# Mutating a minibinder against a Phyllobacterium carrier domain-containing protein

The target is a carrier domain-containing protein from Phyllobacterium.

Target sequence: MNRQQVREKIIEAYQEVISTSKSLAKVDLTDDTKLFESGLDSLGFAILFAKLHDDLGWDPFSLTEAPFEPETFGDFVAFYADNQP

Starting binder sequence: MSEEERRFLARFFRLLILVLSGKISPEEAKELVEEEVKKRISEEGKSSEEAEIYRERAPSFKELLEKLRDEKARETFAKAIEKGLFFFRRLAAA

Co-folded model of the target and the binder:
């Protein structure tokens, strides 16, 4: 998948996850949105990872030794797009 | 984030780690979540913020635990947690 296709999949999964709780405030994600300001908490991100694995059929955590330390949504997208099968 | 939300997230994230490390089963974790929800509702007995957080967030956590009945999903999540340990700890503290 190209980076834009990966980005769209992540946004779709994010919107589904954020919609499962009334206490989580949805935000418009741009590449410079800080992940700590995305409306997701640690549980929300855990659920997002599970959903992305199901939706994509793969995950980057199994494909790289690099630590997961994104600051922004753009970093998050890059981690996925740069570590595809 | 309120102090009650932080305590909820810390408790449930700890259960998640126990499941991913194989120290408890996803089914055992679901039972512990249900016991915690029941305890918080019965002890508070009111519209306390903590009881409301448990009622709202516990279903999503139980759904995640259901996905983790699959061994492959557990392995994937364990790798994600390991590689993002500081990221998740910072989120839980924020």

All structures and binding changes here are computed predictions, not experimental observations.

## Round 1: F87W

Binder F87, in helix 4, rests against target L35, F36, F45 and F68. With F87W, the complex is predicted to form less readily, so the starting design remains the current lead. The variant has no reliable pose, leaving it unclear how the larger ring would fit.

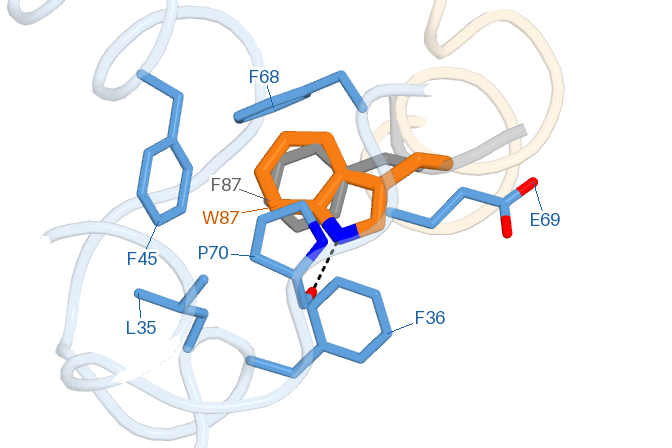
Binder F87W near target L35, F36, F45 and F68, with the old side chain gray, the new one orange and target residues blue. Only one of the repeated predictions is pictured each time, with dashes for its possible hydrogen bonds; some don't hold up in repeat predictions, and the text doesn't count them.

## Round 2: E56D

Binder E56, in helix 3, hydrogen-bonds to target S21 and the backbone of K22 and S23, and lies against S23. The E56D variant is predicted to engage the target more strongly and becomes the current lead.

D56 keeps those hydrogen bonds, adds one to the target S23 side chain and nestles against S21 and K22. Binder L91 also reaches target D41. The shorter aspartate probably holds its carboxylate at a better distance from this loop's hydroxyl and amide groups.

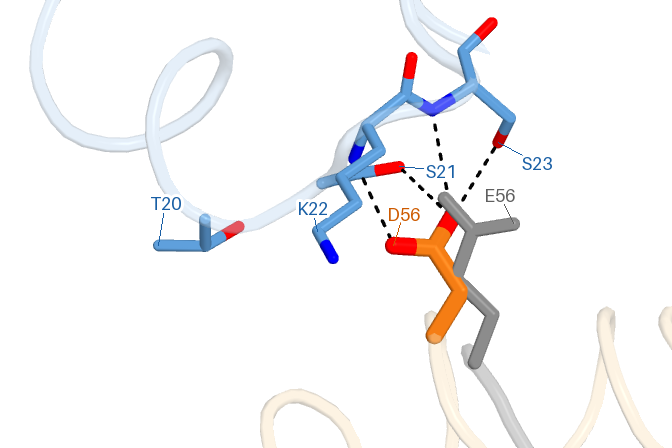
Binder E56D beside target T20, S21, K22 and S23.

## Round 3: F87W

In the current lead, binder F87 touches target L35, F36, F45, F68 and P70. F87W produces looser predicted binding and is dropped.

W87 keeps these partners, reaches target E69 and hydrogen-bonds to the P70 backbone. The added contacts do not explain the decline.

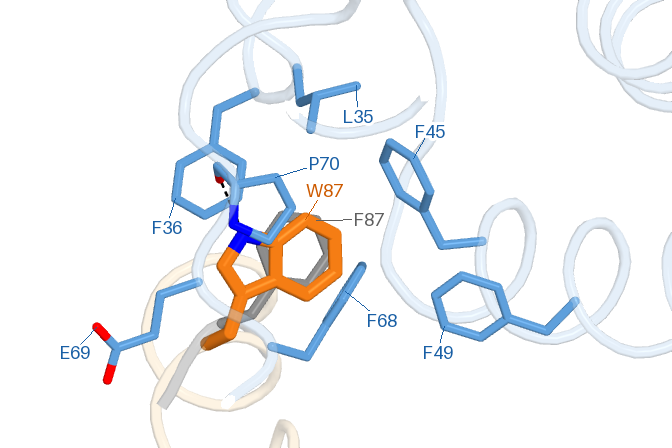
Binder F87W among target L35, F36, F45, F68, E69 and P70.

## Round 4: S60H

Binder S60, in helix 3, hydrogen-bonds to target T20. In the S60H variant, predicted recognition of the target is poorer, and serine stays.

H60 bonds to the target T20 backbone and presses against T20, S21 and I47. The ring may be too bulky for a position so close to the target.

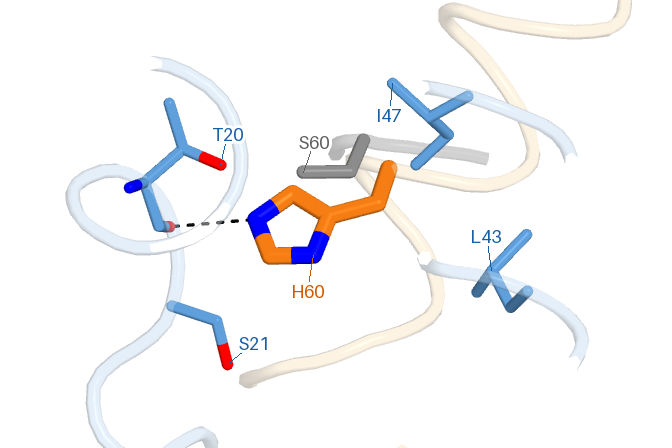
Binder S60H near target T20, S21, L43 and I47.

## Round 5: K46A and K67R

Binder K46 lies in a loop with no lasting target contact, while K67 in helix 3 forms a salt bridge with target D54. The K46A/K67R variant is predicted to be a much worse binder than the current lead and is discarded.

A46 makes no stable contact. R67 keeps the bridge but brings its positive charge near target K51. Repulsion is a plausible cause, though an indirect effect of K46A cannot be excluded.

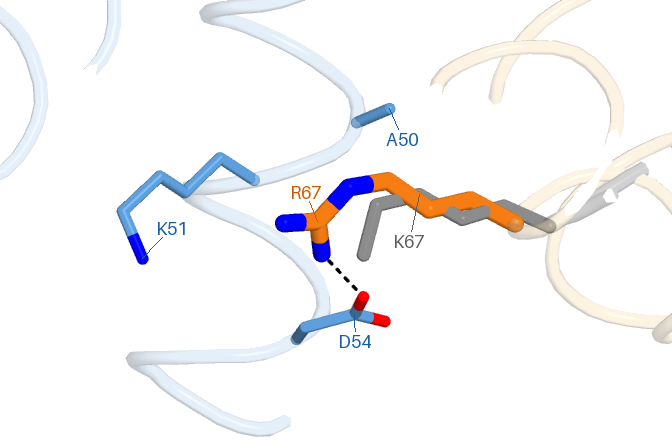
Binder K67R near target A50, K51 and D54.

## Round 6: R7E, L9I, D56E and L91M

In binder helix 1, R7 has no persistent contact and L9 touches target D41. Binder D56 holds the target's S21–S23 loop, and L91 in helix 4 meets target F36, D41, S42 and F45. Given these four mutations, the variant is expected to fall short of the current lead in binding, and none is kept.

E7 stays off the interface, and I9 and M91 keep their predecessors' partners. E56 loses the bond to the target S23 side chain. Binder F87 also parts from target P70, and binder F88 from target F45. Undoing round 2 probably contributes, although no mutation is isolated here.

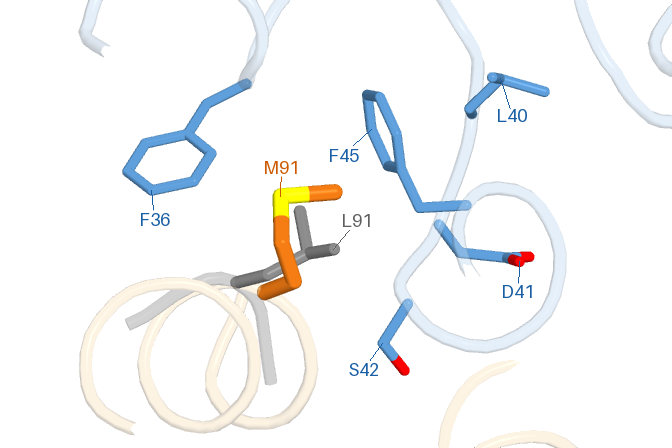
Binder L91M near target F36, D41, S42 and F45.

## Round 7: F61G and F88Y

Binder F61, in helix 3, leans on target L43, and binder F88, in helix 4, covers target S42, F45 and F49. With F61G and F88Y, the complex is predicted to form far less readily, so the lead is unchanged.

No dependable pose emerges. Glycine removes a hydrophobic contact and can loosen a helix, while tyrosine brings a hydroxyl to a largely nonpolar patch. Either could be responsible.

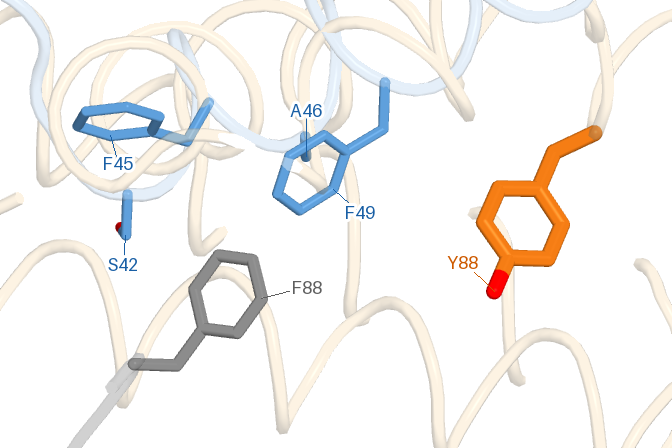
Binder F88Y, overlaid on the earlier design's pose, near target S42, F45, A46 and F49.

## Round 8: K83Q

Binder K83, in helix 4, touches target F61 and E65, hydrogen-bonds to the target F61 backbone and shares a backbone-to-backbone bond with target F68. The K83Q variant is predicted to engage the target more strongly and takes over as the current lead.

Q83 trades the bond to target F61 for bonds to the T64 and A66 backbone, keeping the other contacts. An amide can both donate and accept hydrogen bonds, which likely suits this loop's exposed backbone. Nearby, binder T76 bonds to target D59, binder A80 meets target F49, and binder K79 shifts from target S62 to F61.

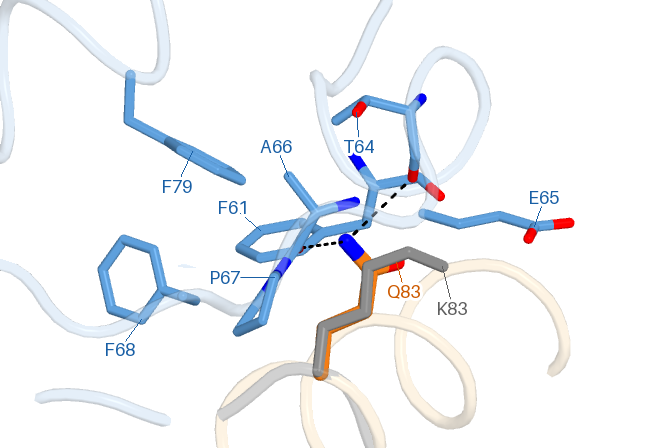
Binder K83Q near target F61, T64, E65, A66 and F68.

## Round 9: R57Y and R90A

Binder R57, in helix 3, lies against target L24 and forms a salt bridge with D41. Binder R90, in helix 4, lies against target F36 and pairs with E71. Together, R57Y and R90A produce much looser predicted binding, and both arginines stay.

The variant cannot be placed with confidence. Losing both charge pairs is a likely reason, but their shares cannot be separated.

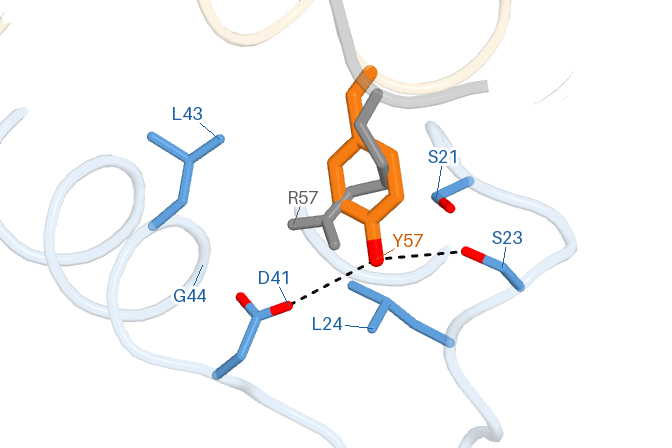
Binder R57Y near target S23, L24, D41 and L43.

## Round 10: F87W

Binder F87, now alongside Q83, still touches target L35, F36, F45, F68 and P70. In the F87W variant, predicted recognition is far poorer, and the current lead stands.

W87 again adds target E69 and the P70 backbone bond, but binder F13 loses target S42 and binder F88 loses target F45. In this background, the larger ring may disturb neighboring packing.

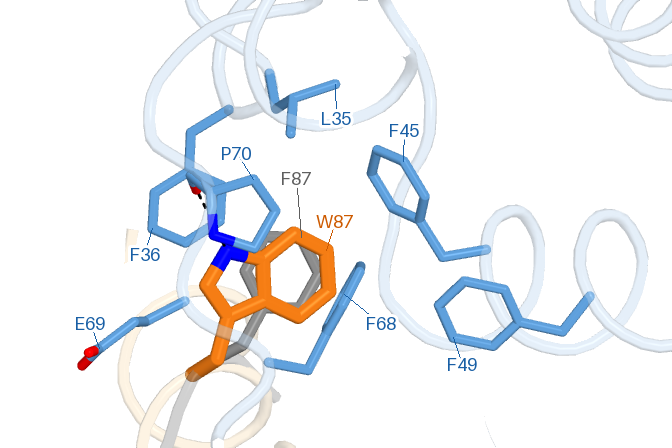
Binder F87W among target L35, F36, F45, F49, F68 and P70.

## Round 11: L9I, F13M, K38E and S60A

In binder helix 1, L9 touches target D41 and F13 touches S42. Binder K38, in helix 2, has no regular contact, and binder S60 bonds to target T20. The variant with all four mutations is predicted to be a better binder and becomes the current lead.

I9 and M13 keep the old partners and both reach target L43. A60 simply rests on target T20, and E38 stays off the interface. Binder F8 leaves target L43, while binder T76 loses its contact with target H53 and its bond to D59. Better packing around L43 may outweigh these losses, but no single mutation can take the credit.

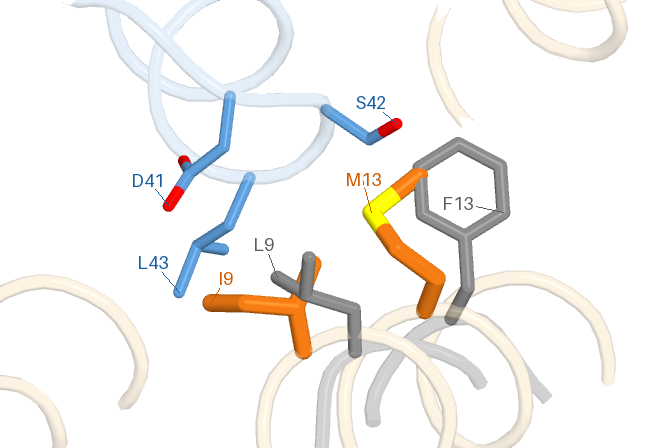
Binder L9I and F13M near target D41, S42 and L43.

## Round 12: R57Y and L91Y

Binder R57 contacts target L24 and pairs with D41, and binder L91 meets target F36, D41, S42 and F45. Given R57Y and L91Y, the variant is expected to fall far short of the current lead in binding and is set aside.

Its pose is unresolved. The salt bridge is again removed, and a tyrosine at binder position 91 may also crowd the target.

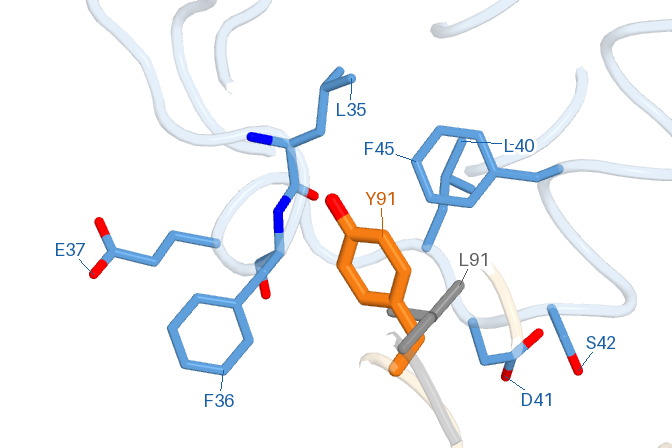
Binder L91Y near target F36, L40, D41, S42 and F45.

## Round 13: I9F and K79S

Binder I9 touches target D41 and L43, and binder K79, in helix 4, lies along target F61. With I9F and K79S, the complex is predicted to form much less readily, and neither is adopted.

There is no trustworthy pose to inspect. Phenylalanine may be too large beside target L43, or serine too short to cover target F61.

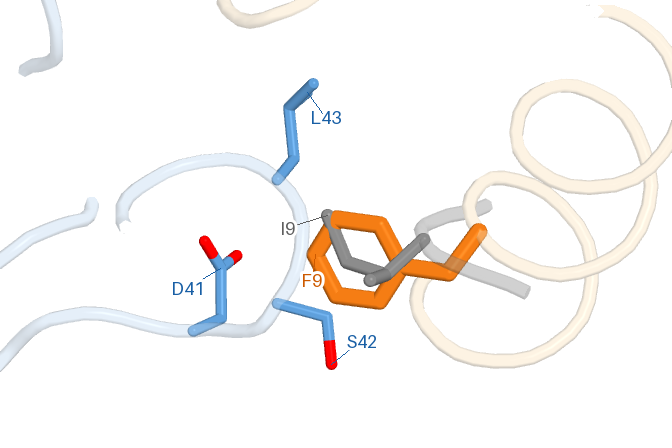
Binder I9F near target D41, S42 and L43.

## Round 14: Y54L and F87W

Binder Y54, in helix 3, has no sustained target contact, while binder F87 sits among target L35, F36, F45, F68 and P70. The Y54L/F87W variant is predicted to engage the target more strongly, and both mutations enter the current lead.

L54 remains off the interface, and W87 makes the same contacts as in rounds 3 and 10. In helix 1, binder F12 now meets target L43, and binder E5 bonds to target S23, though near the like-charged D41. Since F87W alone fared worse in earlier backgrounds, its own contacts cannot explain the gain. Y54L or the round 11 mutations may let the helices settle differently.

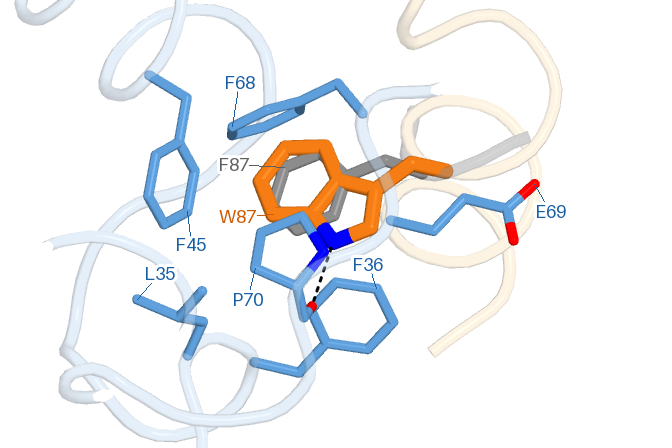
Binder F87W among target L35, F36, F45, F68, E69 and P70.

## Round 15: D56L and R57Y

Binder D56 hydrogen-bonds to the target's S21–S23 loop, and binder R57 contacts target L24 and D41. D56L with R57Y produces far looser predicted binding, so the current lead is retained.

No credible pose is found. Leucine cannot make aspartate's side-chain hydrogen bonds, and tyrosine cannot form the salt bridge. R57Y has now appeared in three large predicted losses, which makes it suspect, though it is never tested alone.

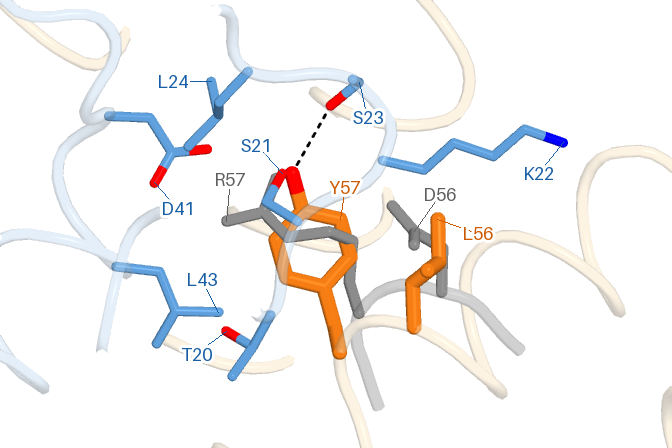
Binder D56L and R57Y near target S21, K22, S23, L24 and D41.

## Round 16: P26I and F77L

Binder P26, in helix 2, makes no consistent contact, and binder F77, in helix 4, covers target A46, F49 and A50. In the P26I/F77L variant, predicted recognition is better, making it the current lead.

I26 stays off the interface, and L77 keeps target A46 and F49 but releases A50. Binder T76 gains hydrogen bonds to target H53 and D59, while binder D70 comes near the like-charged target D54. The smaller leucine may let helix 4 seat better, though P26I could also act through the fold.

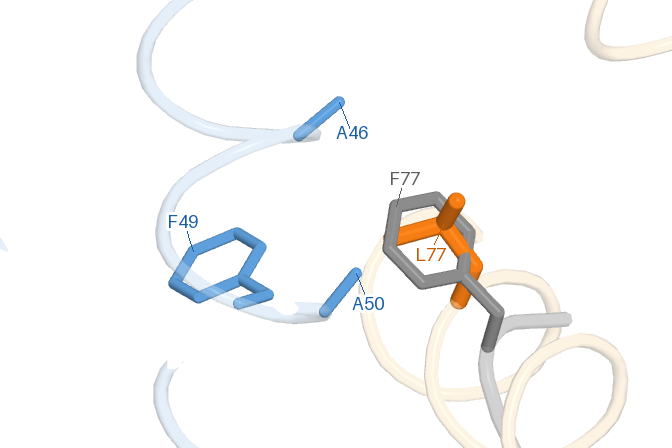
Binder F77L near target A46, F49 and A50.

## Round 17: F61Y, W87V, L91F and A92P

Binder F61 touches target L43, and binder W87 spans target L35, F36, F45 and F68–P70. Binder L91 meets target F36, S42 and F45, and binder A92 just grazes S42. The variant with all four mutations is predicted to be a much worse binder than the current lead and is discarded.

Its placement is uncertain. Valine would leave much of the tryptophan's site empty and proline could distort helix 4, but the two larger side chains may also contribute.

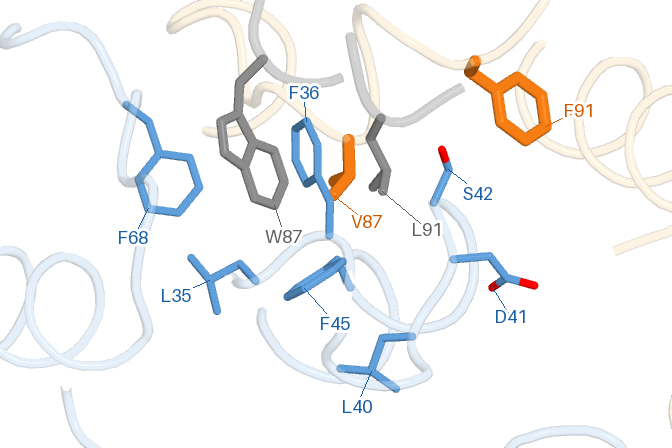
Binder W87V and L91F, overlaid on the earlier design's pose, near target L35, F36, S42, F45 and F68.

## What the predictions favor

The best design is the round 16 lead, carrying L9I, F13M, P26I, K38E, Y54L, E56D, S60A, F77L, K83Q and F87W. It is predicted to bind far better than the starting design, with a confidently modelled interface.

Final binder sequence: MSEEERRFIARFMRLLILVLSGKISIEEAKELVEEEVEKRISEEGKSSEEAEILRDRAPAFKELLEKLRDEKARETLAKAIEQGLFWFRRLAAA

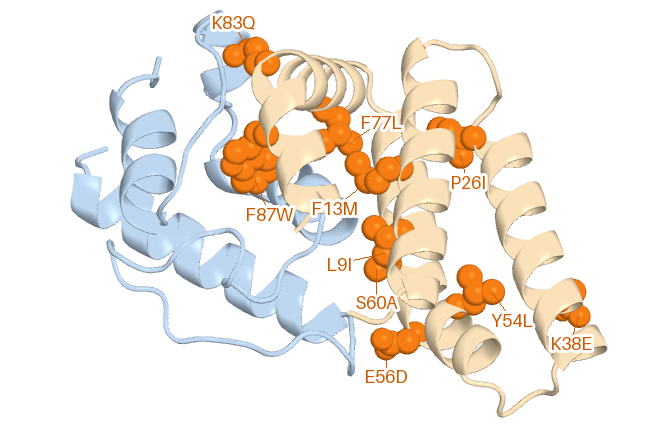
The final complex, with the target pale blue, the binder pale orange and side chains that differ from the start as orange spheres.

The predictions favor a hydrophobic center. Binder I9, F12, M13 and F61 surround target L43, and binder L64 and L77 cover the target helix around A46. Binder W87, F88 and L91 share the aromatic surface of target F36, F45, F49 and F68. Position 87 appears to suit an aromatic ring, but tryptophan succeeds only in the background that includes L54.

At the edges, the clearest preferences come from single mutations: aspartate at binder position 56 for the target's S21–S23 loop, and glutamine at 83 for the target backbone at T64 and A66. Less directly, the predictions support keeping binder R57 opposite target D41, binder K67 opposite target D54, and a small residue at binder position 60.

They disfavor histidine at 60 and, with less certainty because the mutations come in groups, tyrosine at 57, arginine at 67 and larger rings at 9 and 91. Extra contacts alone do not ensure better predicted binding, so each side chain is best judged together with its neighbors.